Minibinder design against a DUF551 domain-containing protein from Eikenella

Target sequence: MTPERIEQERESFEAWISNPAPPVPIDPCQKQKDGRYAYDHIEFAWRAWQARATQSEWISVEDRPPEKEGYYLTCAIGCAVRNCQFDGTYFSYQQYDEEEWEFVEVIWFPDYWLSIPLPPTTNPAA

Starting binder: QSWKRRRLERLVRESNVSLEELRESKDPGFHLLRAERRRGGRTRRVHMNLSPEQVEEVLAIAQ

Co-folded model of the target and the binder:
Amino acid sequence: MTPERIEQERESFEAWISNPAPPVPIDPCQKQKDGRYAYDHIEFAWRAWQARATQSEWISVEDRPPEKEGYYLTCAIGCAVRNCQFDGTYFSYQQYDEEEWEFVEVIWFPDYWLSIPLPPTTNPAA
Amino acid sequence: QSWKRRRLERLVRESNVSLEELRESKDPGFHLLRAERRRGGRTRRVHMNLSPEQVEEVLAIAQ
Repeated sequence: MTPERIEQERESFEAWISNPAPPVPIDPCQKQKDGRYAYDHIEFAWRAWQARATQSEWISVEDRPPEKEGYYLTCAIGCAVRNCQFDGTYFSYQQYDEEEWEFVEVIWFPDYWLSIPLPPTTNPAA
Repeated sequence: QSWKRRRLERLVRESNVSLEELRESKDPGFHLLRAERRRGGRTRRVHMNLSPEQVEEVLAIAQ
């Protein structure tokens, strides 16, 4: 995460951890001189919050492309998000071709990609 | 070189891209191009959605 994104996430986290207000007169967001939260359980909650937020972060293709073939959300600046197939080499999507009256595969070069979360499921009992 | 540029270069080498369509697609925004891609000894039609910067890169590569 960028420093700007980290501070946005911190604002959300502090709003969440402070509501409802604690039953005792403490500031849950009080920090030590080093910037860590003064209470260990708040600091660990903040670390978990950041770890979760990082999992939802768009990945730059230039930093690392997807490791596996599959479907990914993709985007570029000024473009809508597209669900694309990645074949190990190229990202592609389907588009209806008015001249051919069929869907055609369109290769494009997005700037960012994101793994698609699995749909909600009920695990069978082990 | 960048990951995207290397993959664009690879696509151009695999494809028979029409220079006429490329030159006509100099308009701003993303451009949809048609090409014939060679893969495993077979030729397939592919479409490309390229930014204006990528169109310029393809013109430089294909010359």

All structures and outcomes described here are computed predictions about the binding interface, not measurements.

1. E14R+R34A+R45V scores far below the starting design, which is the current lead. In the lead, binder Glu14 on the first helix hydrogen-bonds to target Tyr90, while Arg34 and Arg45, on neighbouring strands, form salt bridges with target Glu99 and Glu100. The variant cannot be placed reliably on the target. Removing two positive charges that face an acidic loop may be responsible, but the replacements are not tested separately.

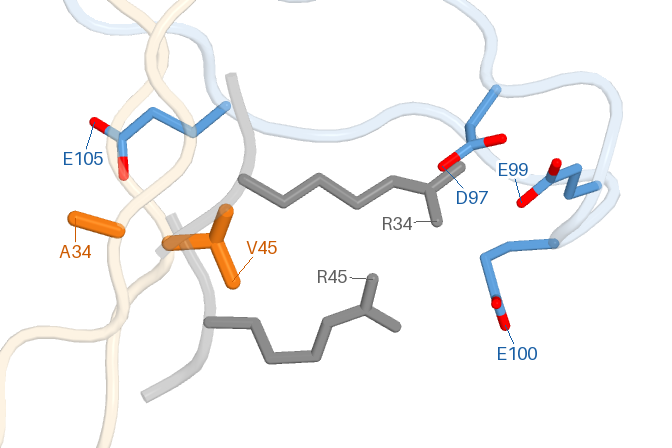
R45V and R34A, overlaid on the earlier design's pose near target Asp97, Glu99, Glu100 and Glu105, with old side chains gray, new ones orange and target residues blue. The close-ups each come from a single predicted structure, whose polar contacts are dashed; the text goes by what most predictions agree on, which may be fewer bonds.

2. R10F+L11F+E14F comes out far behind in the prediction. These first-helix positions normally meet the target's Thr89 and Tyr90, with binder Leu11 also reaching Ile107 and Phe109. The variant's position on the target is too uncertain to assign new contacts. Three rigid aromatic rings may be too bulky for this stretch.

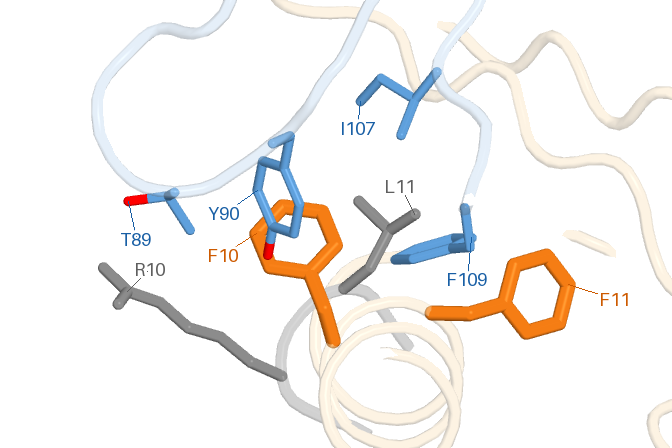
R10F and L11F, overlaid on the earlier design's pose near target Thr89, Tyr90, Ile107 and Phe109.

3. With W3N+R7W+R10H, the design scores far below the lead. Binder Trp3, early in the first helix, lies against a hydrophobic patch of target Val61, Pro65, Phe86 and Phe91, where Asn3 offers only hydrogen bonds. Trp7 covers part of that patch but loses Arg7's hydrogen bonds to the target backbone at Gly88 and Thr89. His10 shifts from target Thr89 to Tyr90. Moving the large ring one turn along the helix apparently does not make up for these combined losses.

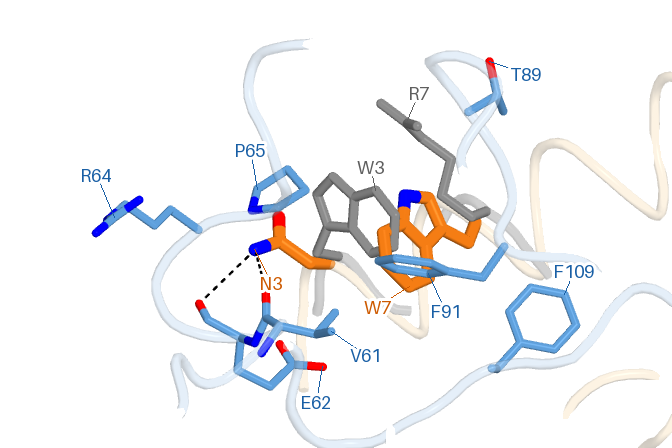
W3N and R7W beside target Val61, Glu62, Pro65, Thr89, Phe91 and Phe109.

4. R7E alone falls behind in the prediction. Binder Arg7 packs against target Thr89 and Phe109 and hydrogen-bonds to the loop backbone, whereas Glu7 only grazes that surface. Glutamate is shorter and cannot donate hydrogen bonds to backbone carbonyls, which probably contributes to the loss.

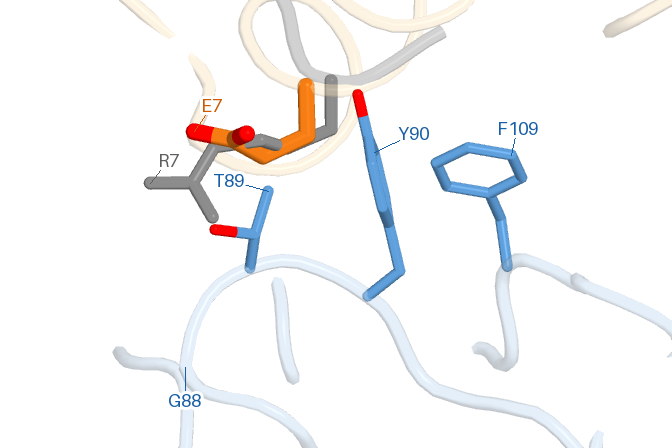
R7E beside target Gly88, Thr89, Tyr90 and Phe109.

5. L11M+E14N+M48I comes out ahead in the prediction and becomes the current lead. Binder Met11 keeps the backbone hydrogen bond to target Tyr90 and the packing on Tyr90 and Phe109, though not on Ile107. Asn14 gives up its predecessor's hydrogen bond to Tyr90, and Ile48, on the third strand, stays at the fringe of the interface. Elsewhere, binder Arg37 gains a salt bridge to target Glu105, while other packing contacts come and go. The contacts offer no clear explanation, and no single replacement can take the credit.

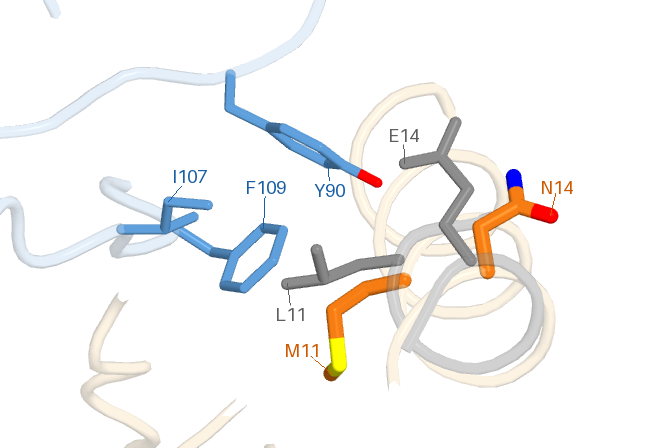
L11M and E14N beside target Tyr90, Ile107 and Phe109.

6. V46Y scores below the new lead. On the binder's third strand, Val46 rests against target Glu105, and Tyr46 extends that contact to Ile107. However, binder Arg44 loses its salt bridge to Glu105, and Arg39 loses contact with target Asp87. The larger ring may disturb its neighbours by more than its extra packing is worth.

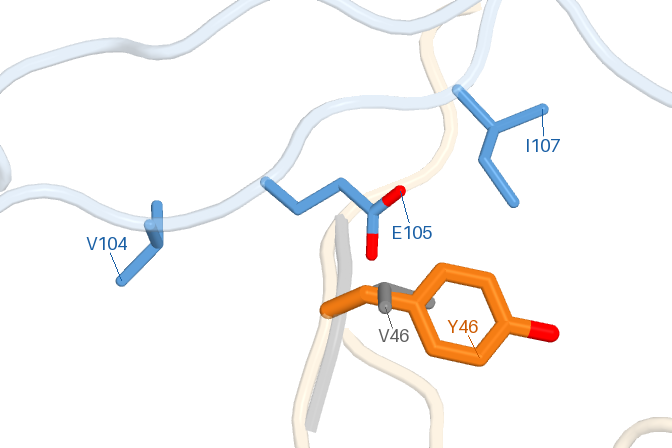
V46Y beside target Val104, Glu105 and Ile107.

7. N14E+F30R+I48M comes out about level with the lead and is not carried forward. Two of the replacements restore starting residues: binder Glu14 regains its hydrogen bond to target Tyr90, and Met48 remains peripheral. In a binder loop, Arg30 touches target Cys79 as Phe30 does, and also reaches Trp108. These added contacts bring no net gain. Met11 is still present, which hints at a role in trial 5 without isolating it.

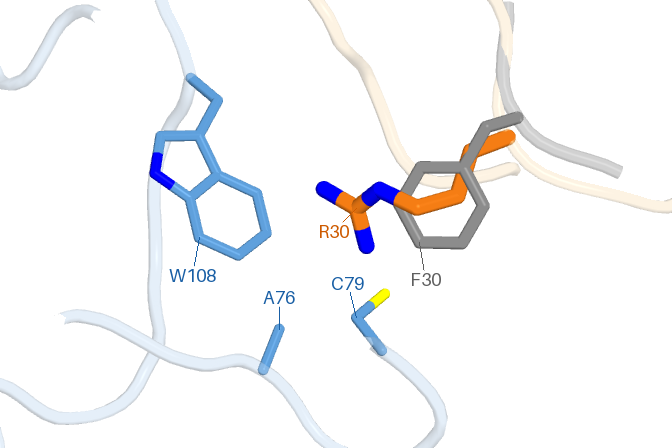
F30R beside target Ala76, Cys79 and Trp108.

8. For H47Q, the prediction is essentially unchanged, and the lead keeps histidine. Binder His47 and Gln47 both pack on target Val104 and Val106 and form backbone hydrogen bonds with Glu105 and Ile107. This strand-to-strand pairing uses main-chain atoms, which may explain why it survives the replacement.

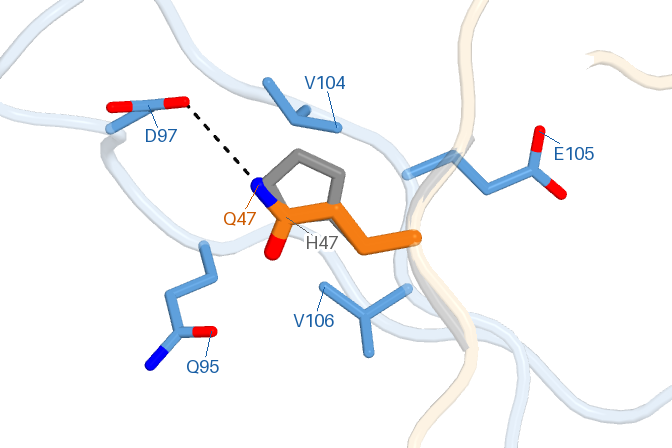
H47Q beside target Gln95, Asp97, Val104, Glu105 and Val106.

9. S2Y scores about the same as the lead and is not kept. Binder Ser2, just before the first helix, brushes target Glu62, and Tyr2 makes a backbone hydrogen bond to it. That bond does not involve the ring, so the larger side chain seems to add little.

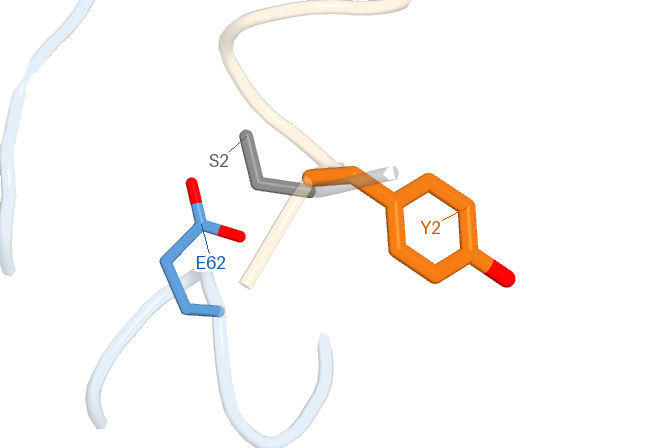
S2Y beside target Glu62.

10. K4R also ties with the lead, so lysine stays. On the first helix, binder Arg4 preserves Lys4's salt bridge to target Asp111, its backbone hydrogen bond to Glu62 and its packing on Phe109, although it no longer packs on Val61 or Glu62. Either long, positively charged side chain appears to suit this site.

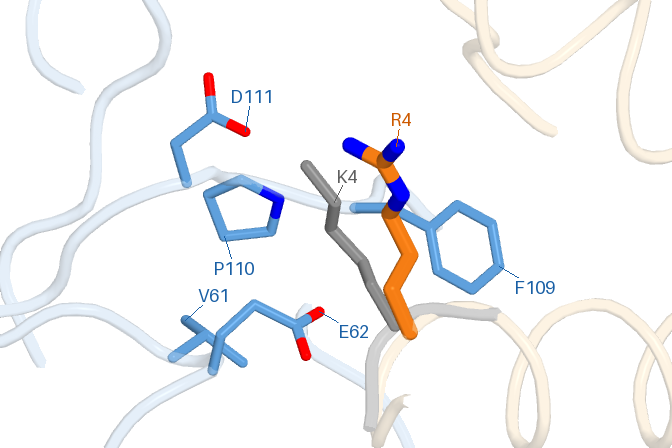
K4R beside target Val61, Glu62, Phe109 and Asp111.

11. K4W comes out behind in the prediction. Binder Trp4 still packs on target Phe109 and hydrogen-bonds to Glu62, but a neutral ring cannot form the salt bridge to Asp111. Neighbouring binder Trp3 also loses its backbone hydrogen bond to Glu62. Together with the arginine result, this suggests that positive charge matters more here than hydrophobic bulk.

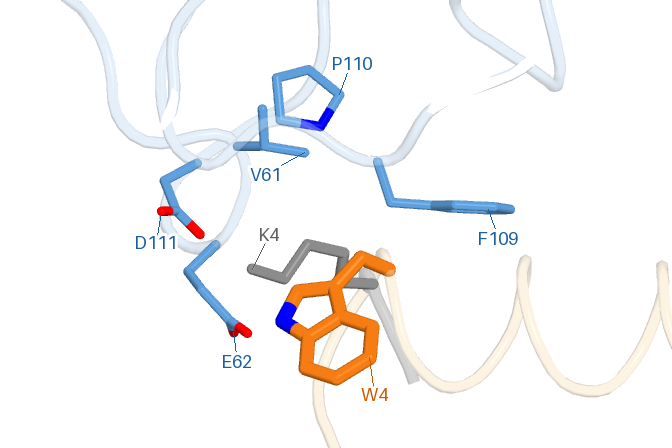
K4W beside target Val61, Glu62, Phe109 and Asp111.

12. V46I scores above the current lead and takes its place. Binder Ile46 makes only glancing contact with target Val104, Glu105 and Ile107, whereas valine packs on Glu105. Binder Met11 shifts from target Phe109 to Ile107, and Arg37 loses salt bridges to Asp87 and Glu105. These contacts do not account for the gain. One possibility is that isoleucine keeps valine's strand-favouring branched shape while fitting a little better, without tyrosine's bulk.

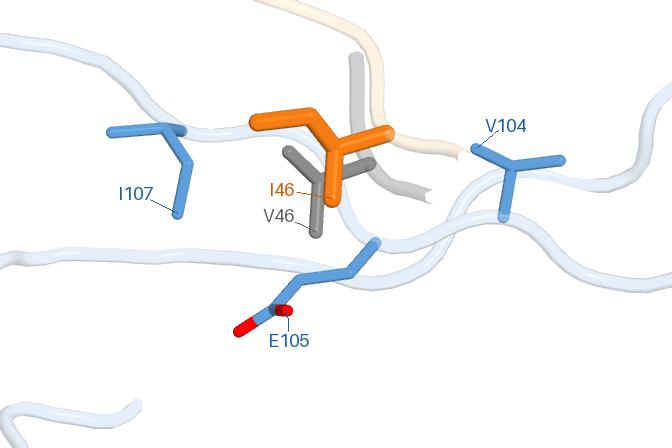
V46I beside target Val104, Glu105 and Ile107.

13. The prediction puts W3Y+K4R+R7N behind the new lead. Binder Tyr3 retains target Val61 and Pro65 but no longer reaches Phe86 or Phe91. Arg4 keeps the salt bridge to target Asp111 while losing its packing, and Asn7 hydrogen-bonds to the Thr89 backbone without packing on that residue. Thinner coverage by the first helix is a plausible cause. Since K4R made little difference on the previous lead, positions 3 and 7 are the likelier sources.

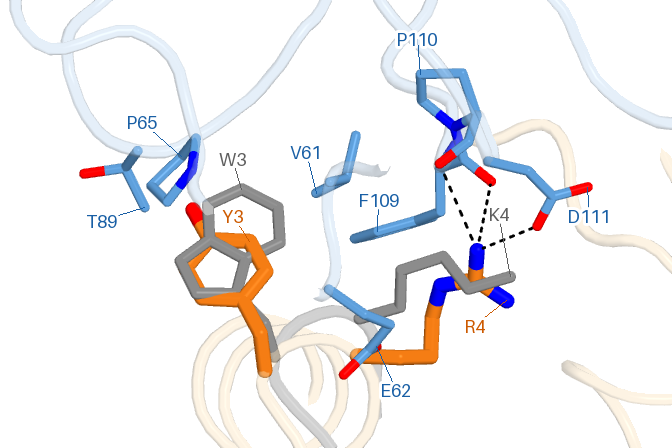
W3Y and K4R beside target Val61, Glu62, Pro65, Phe109 and Asp111.

14. H47Q, now in a binder carrying Ile46, scores below the lead. Binder Gln47 again keeps the packing on target Val104 and Val106 and the backbone pairing with Glu105 and Ile107, so the contacts leave the drop unexplained. The contrast with trial 8 suggests that a replacement tolerated in one design can be costly once its neighbour changes.

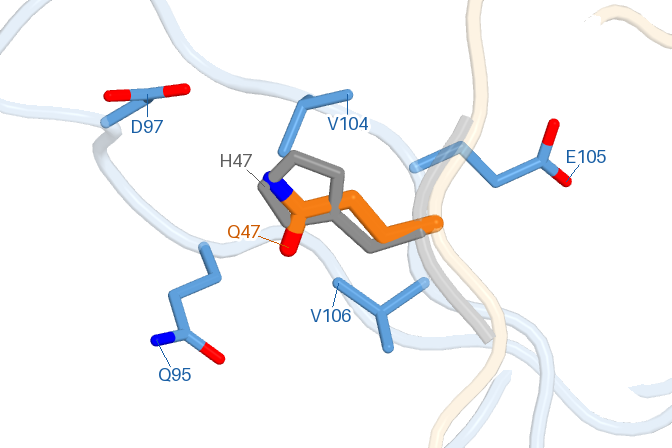
H47Q beside target Gln95, Asp97, Val104, Glu105 and Val106.

15. R7K+L8I+F30L comes out far behind in the prediction. Binder Lys7 keeps the positive charge and the packing on target Thr89, Tyr90 and Phe109, but loses the hydrogen bond to the Thr89 backbone. Ile8 touches target Phe109 as leucine does, while Leu30 loses Phe30's hold on Cys79. Either loss could contribute, as could placing a β-branched isoleucine in a helix.

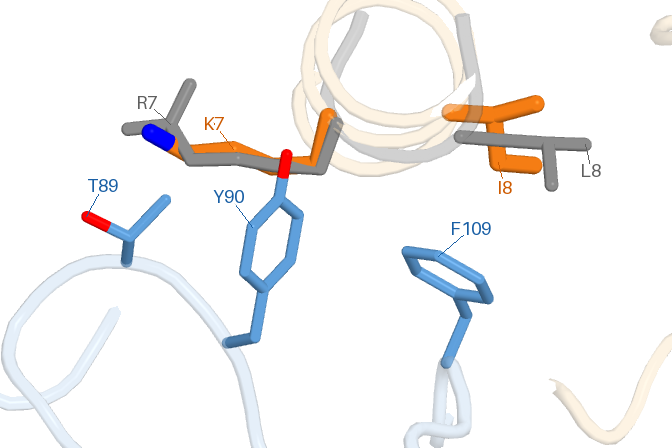
R7K and L8I beside target Thr89, Tyr90 and Phe109.

16. On its own, R7N scores below the lead. Binder Asn7 preserves the hydrogen bond to the target's Thr89 backbone and still touches Tyr90, but loses Arg7's packing on Thr89 and Phe109. New salt bridges from binder Arg37 and Arg39 to target Asp87 do not compensate. The hydrogen bond alone seems insufficient, and arginine's long, partly hydrophobic side chain probably matters too.

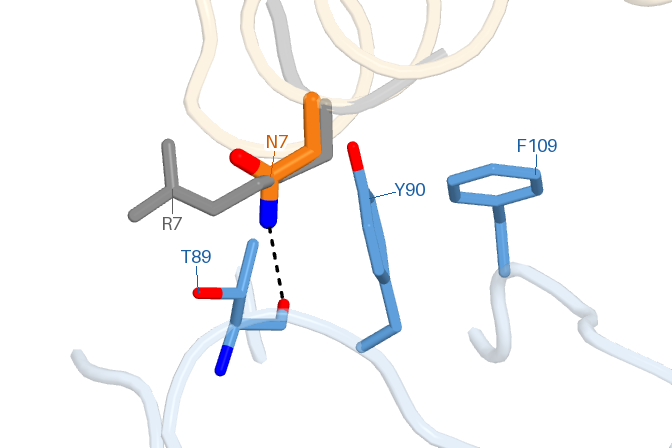
R7N beside target Thr89, Tyr90 and Phe109.

The best design is the lead from trial 12, which carries L11M+E14N+V46I+M48I. It scores far above the starting binder, and its interface is predicted with confidence.

Final binder: QSWKRRRLERMVRNSNVSLEELRESKDPGFHLLRAERRRGGRTRRIHINLSPEQVEEVLAIAQ

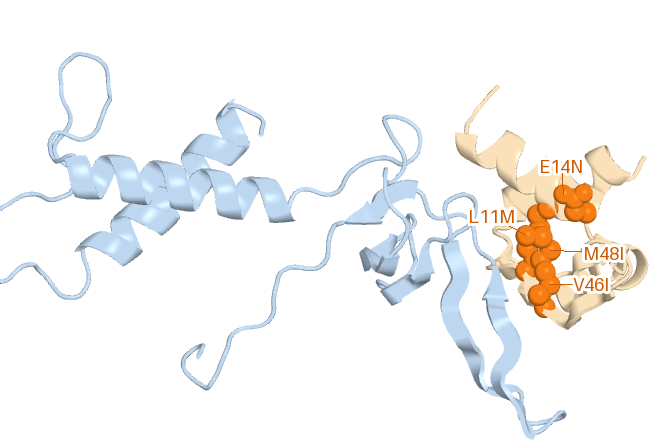
The final complex, with the target pale blue, the binder pale orange and the side chains that differ from the start shown as orange spheres.

The predictions favor a binder that holds this target with both a helix and a strand. On the helix, they favor tryptophan at position 3 over target Val61, Pro65, Phe86 and Phe91, although that position was only changed alongside others. Position 4 suits lysine or arginine facing target Asp111. Position 7 suits arginine, which both hydrogen-bonds to the target's Thr89 backbone and packs on Thr89, Tyr90 and Phe109. Binder Leu8 and Met11 add hydrophobic contact with target Phe109, Tyr90 and Ile107.

On the strand, binder His47 and Asn49 pair with the target backbone at Glu105 and Ile107, and isoleucine is the preferred residue tried at position 46. In the best model, binder Arg34, Arg44 and Arg45 meet the acidic target residues Glu99, Glu105, Asp97 and Glu102, and binder Phe30 rests on target Cys79.

The predictions argue against glutamate or asparagine at binder position 7, tryptophan at 4, tyrosine at 46, and glutamine at 47 next to Ile46. On evidence from combined replacements only, they also discourage crowding positions 10, 11 and 14 with aromatic rings, or removing the arginines that face the target's acidic loop.